Tuning a minibinder against a cupin protein

The target is a mannose-6-phosphate isomerase-like protein of the cupin superfamily, from Roseateles: MLIVNHAVLPVELHRGWHSQCVAGPNLGCAGFEVRLIELDAWASSDVRVHAAERVLLVQAGSGKQRLDGEPQEFHAPCTLHVPARARHQLCNCGATPLRVVEISAPSCAAPAPCCD

The starting binder is a helical protein of 72 residues: MSEKKAILYFIIRIAAWLNDNLSDKDKDFKKELRNFIKEAKKMDKEDASEKEVDKLFDRFKEAVDKFHKRKQ

Computed backbone of the complex, before any changes:
């Protein structure tokens, strides 16, 4: 993998937050996926469900995560563990940006099939 | 801060980030980004309606999506 300029990678834009896959199979990294997530002040992500568990490294900010509806407060720096198939949402409960690095096993070409 | 102003500041921040990190080979898109920044700042100063702000966000998202699709 060469140096990758994030500005040329697709960015998923939402009202008040964005995310971007910066490493993974489509970028030549076969072993895992890395996604950058940033929530502006008071923003919440969509509720998401993933087949694989995720590790979230909270780099800046404070907020809460909702796991299957149950809120858990957190403050950077910290690590969050999101179980496979849990309904997960991040909420920025503060006036500063919430910045998170998300790490997971690689996605397969379709959500149901296992990757090789 | 009101929800519509938060949307305008988000557009400005993302557009500036992209503009600052793209090279001159993307100068046409960088010009679009600077125009979005100008529009967002004008809407902020003039206290534009929620409908106008929502339309600007949709246009911005579409422009960014289209640019990254071309890069694939």
């Amino acid at each position: 993998m060469l140096i990758v300029n994030h500005a040329v990678l697709p960015v998923e834009l939402h009202r008040g937050w964005h995310s971007q896959c910066v490493a993974g199979p489509n970028l030549g990294c076969a072993g895992f996926e890395v996604r950058l997530i940033e929530l502006d002040a008071w923003a919440s992500s969509d509720v998401r469900v993933h087949a694989a568990e995720r590790v979230l490294l909270v780099q800046a900010g404070s907020g809460k995560q909702r796991l299957d509806g149950e809120p858990q407060e957190f403050h950077a720096p910290c690590t969050l563990h999101v179980p496979a198939r849990a309904r997960h949402q991040l909420c920025n409960c503060g006036a500063t940006p919430l910045r998170v690095v998300e790490i997971s096993a690689p996605s397969c070409a379709a959500p149901a099939p296992c990757c090789d | 801060m009101s929800e519509k102003k938060a949307i305008l500041y988000f557009i400005i921040r993302i557009a500036a980030w992209l503009n600052d990190n793209l090279s001159d080979k993307d100068k046409d898109f960088k010009k679009e980004l600077r125009n979005f920044i100008k529009e967002a700042k004008k809407m902020d100063k003039e206290d534009a309606s929620e409908k106008e702000v929502d339309k600007l966000f949709d246009r911005f998202k579409e422009a960014v999506d289209k640019f990254h699709k071309r890069k694939q």

The site runs along the target's Asn5 to Gln20, through a short helix, loops and strands, and takes in nearby Asp40. The binder meets it mainly with its first and third helices. Every structure and binding outcome here is predicted, not measured. Each design is built on the running best and compared with it, and residues belong to the binder unless marked as the target's.

Q: What happens with glutamate in place of Phe10, a first-helix residue resting against target Leu13, Gly16, Trp17 and His18?

A: Computed binding goes up, and this becomes the running best. Glu10 hydrogen-bonds to the backbone of target Gly16, while Lys61 gains contact with target Leu13. The new bond, which phenylalanine's ring cannot make, seems to outweigh both the lost packing and the nearby negative charge of target Asp40.

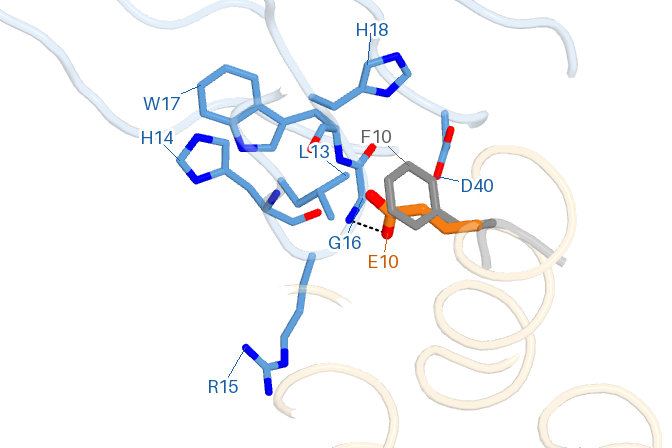
Glutamate in place of Phe10 near target Gly16 and Asp40, with the old side chain gray, the new one orange and target residues blue. Here and below, any dashes link polar atoms that lie close in one sampled model; some don't hold up in repeat predictions, and the text doesn't count them.

Q: How about threonine in place of Ile7, which leans on target Arg15, together with asparagine in place of Glu10, the partner of target Gly16?

A: Computed binding goes down sharply. Thr7 only grazes the target. Asn10 bonds to target His14, Trp17, His18 and Asp40, but not to the Gly16 backbone. Either shortened side chain could be responsible.

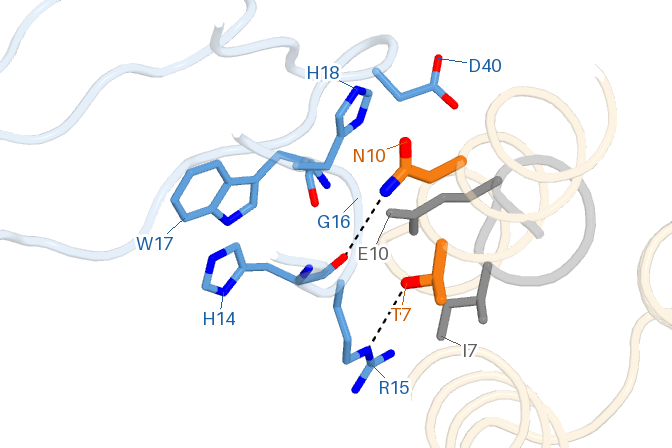
Asparagine in place of Glu10 and threonine in place of Ile7, with target His14 to His18 and Asp40.

Q: Ile14 lies against target Leu13 and His18, while third-helix Phe67 just brushes target Ala7. What about alanine in place of Ile14 and tryptophan in place of Phe67?

A: Computed binding goes down a long way, and the binder has no reliable predicted placement. Alanine might leave a hollow, or tryptophan might crowd its neighbours, but there are no contacts to check.

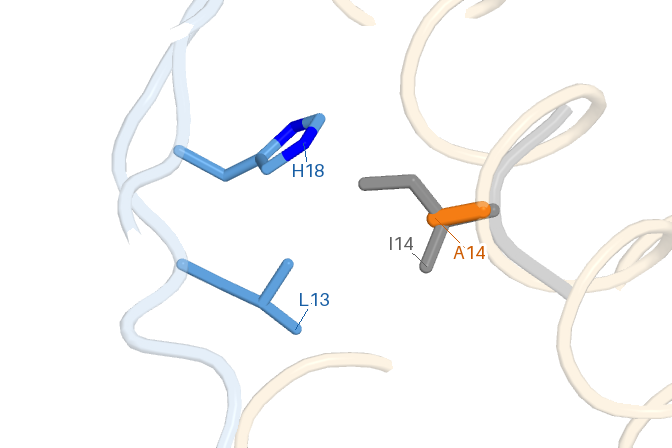
Alanine in place of Ile14, with target Leu13 and His18.

Q: Next, what of methionine in place of Glu10, at target Gly16, with arginine in place of Leu18, which sits against target Ala7?

A: Down goes computed binding, by a wide margin. Met10 spreads over target Gly16 to His18 without the Gly16 hydrogen bond, and Arg18 bonds to the backbone of target Ala7 and Leu9. Losing that bond may hurt, as may bringing a charge into a nonpolar patch.

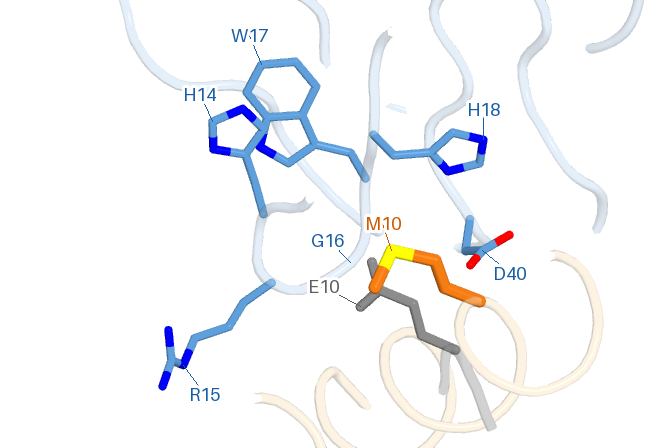
Methionine in place of Glu10, with target Gly16, Trp17, His18 and Asp40.

Q: On the third helix, Phe57 covers target Leu13, His14 and Arg15, and Asp65 skims target Val11. What follows from leucine in place of Phe57 and asparagine in place of Asp65?

A: Computed binding goes down steeply. Leu57 reaches only target Arg15, and Asp58 loses its salt bridge to that residue, though Glu3 gains one. Asn65 stays marginal. The missing ring is the likelier cause, but the mutations are not separated.

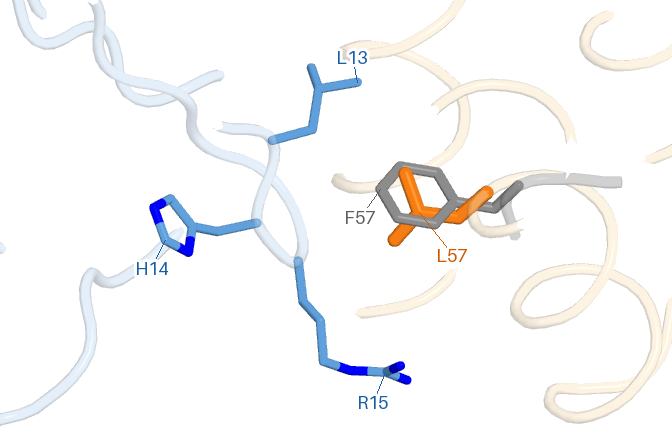
Leucine in place of Phe57, with target Leu13, His14 and Arg15.

Q: Suppose we put leucine in place of Glu10, bonded to target Gly16, and methionine in place of Phe60, which presses on target Leu13?

A: Computed binding again goes down heavily. Both new side chains make only glancing contact, although Lys61 picks up a bond to the backbone of target Leu13. A polar anchor and a hydrophobic contact fade together, and both may matter.

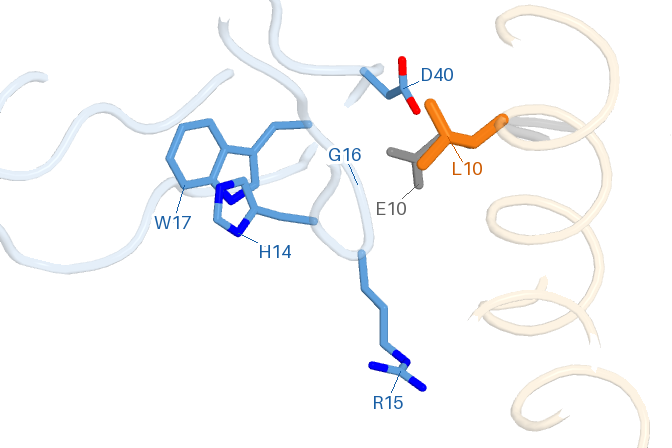
Leucine in place of Glu10, with target His14 to Trp17 and Asp40.

Q: What does glutamate do in place of Asp20, a first-helix residue with no lasting target contact?

A: Computed binding holds about level, so the running best stays. Glu20 also stays clear of the target, which probably explains why a longer side chain of the same charge matters so little.

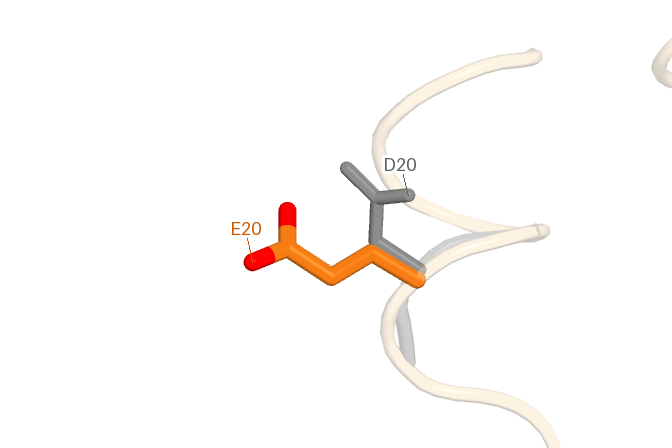
Glutamate in place of Asp20, with no target residue close enough to draw.

Q: And leucine in place of Glu10, the partner of target Gly16, on its own?

A: Computed binding goes down. Leu10 hardly meets the target and cannot make the side-chain hydrogen bond, and Asp58 loses its salt bridge to target Arg15. The drop is smaller than when methionine also replaces Phe60, suggesting that the Phe60 ring contributes too.

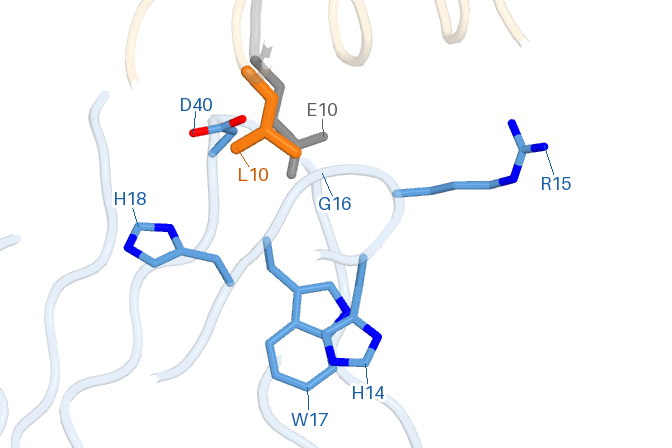
Leucine in place of Glu10, with target His14 to His18 and Asp40.

Q: What about aspartate in place of Phe57, the ring lying across target Leu13, His14 and Arg15?

A: Computed binding goes down drastically, and the prediction finds no dependable arrangement for the pair. An acid might look like a natural partner for the target's arginine, but this spot appears to need a broad nonpolar surface, which would fit the leucine result as well.

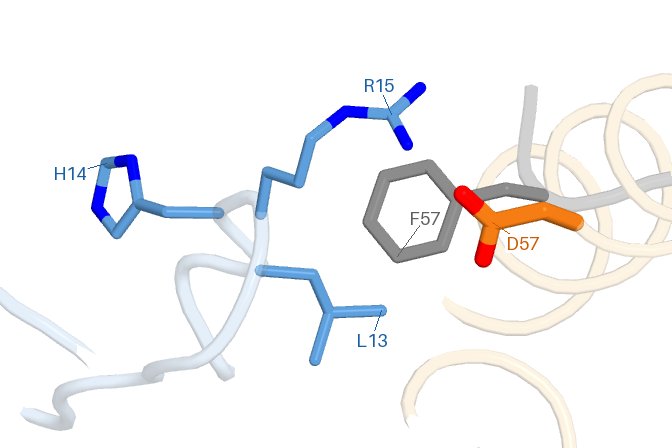
Aspartate in place of Phe57, with target Leu13, His14 and Arg15.

Q: Asn35, on the second helix, makes no regular contact with the target. What happens with glycine in place of Asn35?

A: Computed binding is essentially unchanged, and the mutation is not kept. Gly35 is likewise away from the interface. Glycine tends to loosen helices, but no such cost shows here.

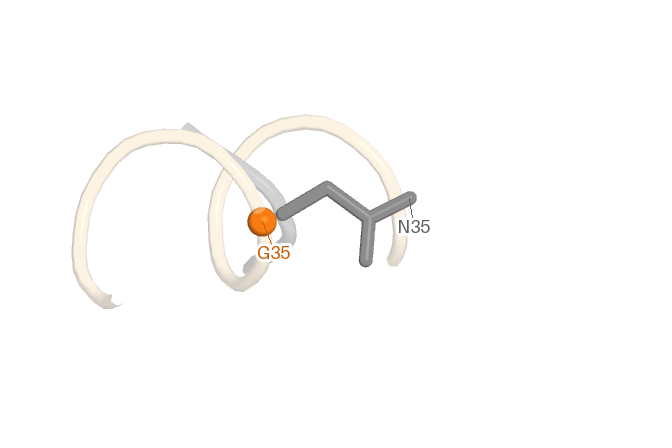
Glycine in place of Asn35, with no target residue close enough to draw.

Q: Arg13 forms salt bridges with target Glu38 and Asp40. His68, on the third helix, nestles along target Val8 to Val11 and hydrogen-bonds to the backbone of target Ala7 and Leu9. How do asparagine in place of Arg13 and methionine in place of His68 fare?

A: Computed binding goes down a great deal. Asn13 scarcely reaches target Asp40, Met68 keeps only packing against target Leu9 and Pro10, and Lys71 leaves target Val8. Polar links vanish at both positions, so either loss could explain the fall.

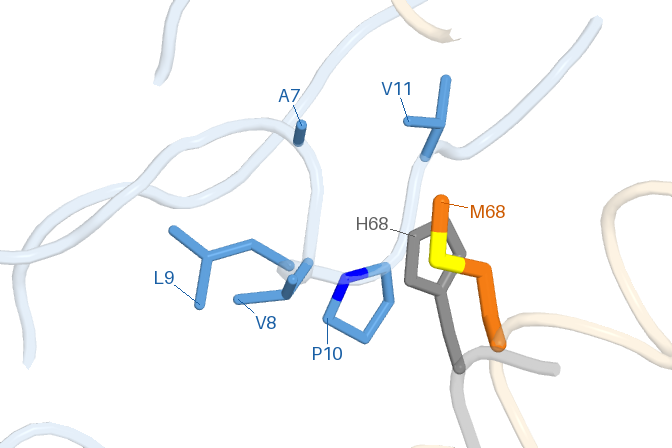
Methionine in place of His68, with target Ala7 to Val11.

Q: What about tyrosine in place of Asn21, which has a backbone hydrogen bond with target Asn5, plus tryptophan in place of His68, along target Ala7 to Val11?

A: Computed binding goes far down, with no trustworthy model of the complex. The larger rings may not fit, and tryptophan cannot reproduce histidine's bonding geometry, but these explanations remain guesses.

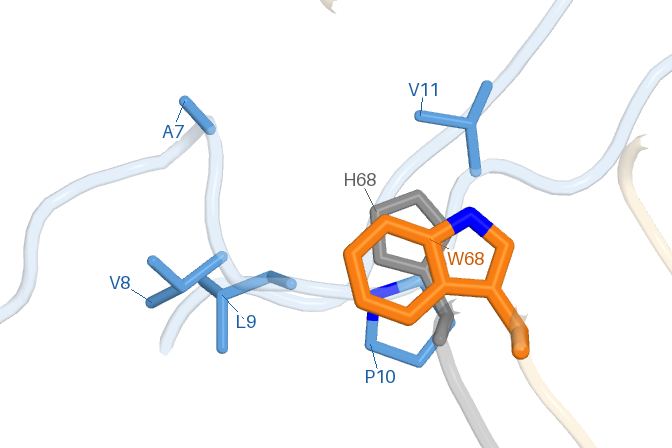
Tryptophan in place of His68, with target Ala7 to Val11.

Q: And aspartate in place of Asn21, again the residue bonded to target Asn5?

A: Computed binding stays about where it is, and so does the running best. Asp21 preserves the backbone hydrogen bond, though Trp17 slips off target Ala7. Aspartate's nearly identical shape probably makes it an easy substitute.

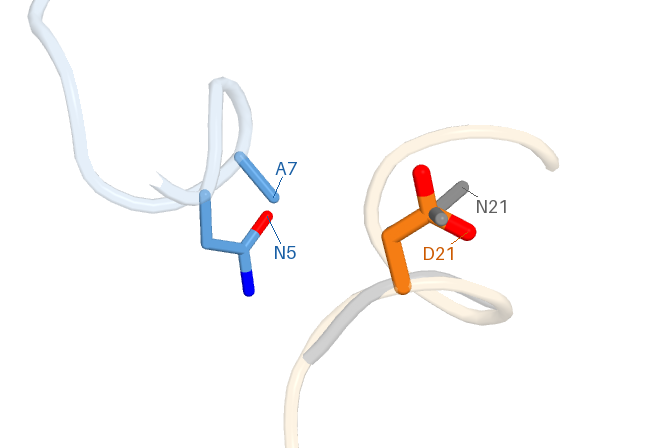
Aspartate in place of Asn21, with target Asn5 and Ala7.

Q: What comes of glutamine in place of Glu10, bonded to target Gly16 near the acidic target Asp40, along with tyrosine in place of Asp26, a loop residue with no stable target contact?

A: Computed binding goes up, and both mutations enter the running best. Gln10 bonds to the backbone of target His14 as well as Gly16. Tyr26 brushes target Val8, which Leu22 now contacts, while Ile14 and Val64 ease off target Leu13. Glutamine keeps glutamate's reach without the charge repulsion, a plausible benefit, but Tyr26 may share the credit.

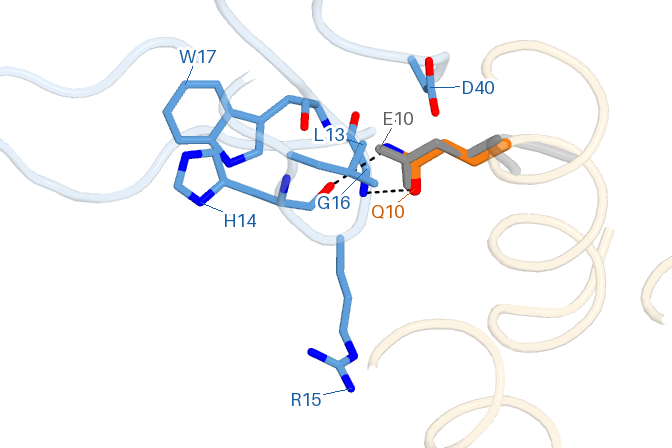
Glutamine in place of Glu10, with target His14, Gly16 and Asp40.

Q: Gln10 now holds the backbone of target His14 and Gly16. What does arginine do in place of Gln10?

A: Computed binding goes down sharply. Arg10 forms a salt bridge with target Asp40 and a hydrogen bond with target His18, but gives up both backbone bonds. The attractive charge pair apparently does not make up for them.

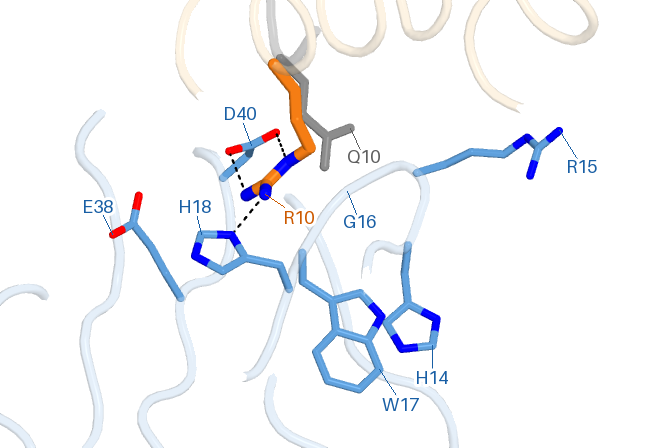
Arginine in place of Gln10, with target His14, Gly16, His18 and Asp40.

Q: How about lysine in place of Gln10, at that same stretch of target backbone?

A: Here too computed binding goes down a long way. Like arginine, Lys10 turns to target His18 and Asp40 and abandons the backbone bonds. This supports the idea that holding the target's Gly16 loop matters more than pairing with its acid.

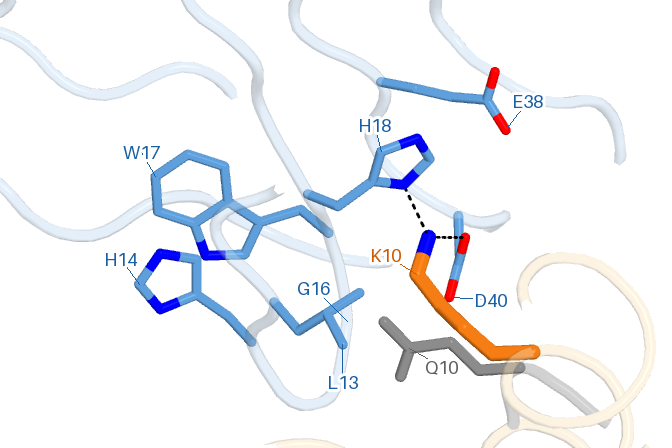
Lysine in place of Gln10, with target His14, Gly16, His18 and Asp40.

Q: What of asparagine in place of Gln10, the partner of target His14 and Gly16, with tyrosine in place of Val64, which lightly touches target Val11?

A: Computed binding goes down steeply. Asn10 bonds to target His18 and Asp40 instead. Tyr64 bonds to the backbone of target Leu9 and Val11, but His68 loses its hold on target Ala7 and Val8. Asparagine may be too short to bond to Gly16, or tyrosine may disturb His68.

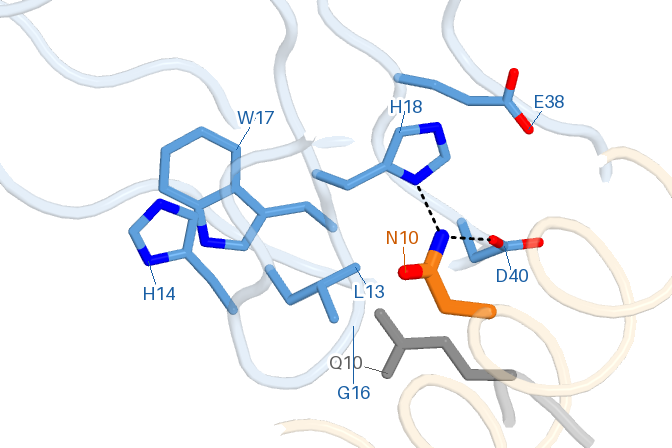
Asparagine in place of Gln10, with target His14, Gly16, His18 and Asp40.

The overall best has glutamine in place of Phe10 and tyrosine in place of Asp26. Its computed binding is far above that of the start, and its interface is confidently predicted.

Its sequence is: MSEKKAILYQIIRIAAWLNDNLSDKYKDFKKELRNFIKEAKKMDKEDASEKEVDKLFDRFKEAVDKFHKRKQ

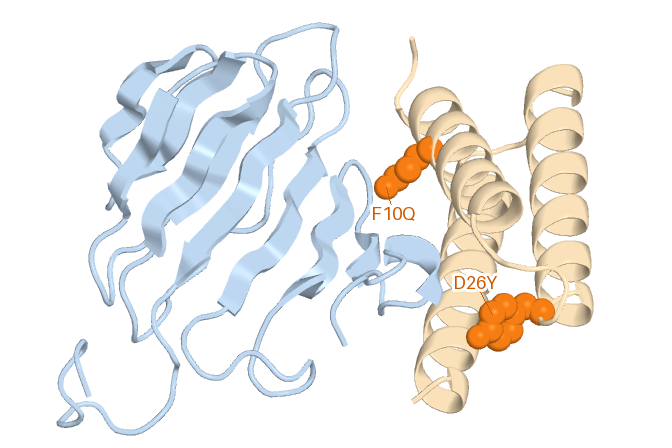
The whole final complex, with the target pale blue, the binder pale orange and the side chains that differ from the start as orange spheres.

So what does this target want? At binder position 10, the predictions favor a polar side chain that hydrogen-bonds to the backbone of target Gly16, as glutamine and glutamate do. They disfavor leucine, phenylalanine and positive charges there. They also favor aromatic rings at Phe57 and probably Phe60, over target Leu13, and argue strongly against aspartate at 57.

Keeping His68 along target Ala7 to Val11, Arg13 opposite target Asp40, and nonpolar Ile7, Ile14 and Leu18 looks prudent, though these are changed only in pairs. Trp17 against target His6 and Ala7, and Asp54 and Asp58 beside target Arg15, also support the modelled interface but go untested. Positions 20, 21 and 35 tolerate the modest changes tried. Above all, the predictions favor preserving the backbone bonds and ring packing, and avoiding mutations that trade them for new charge pairs.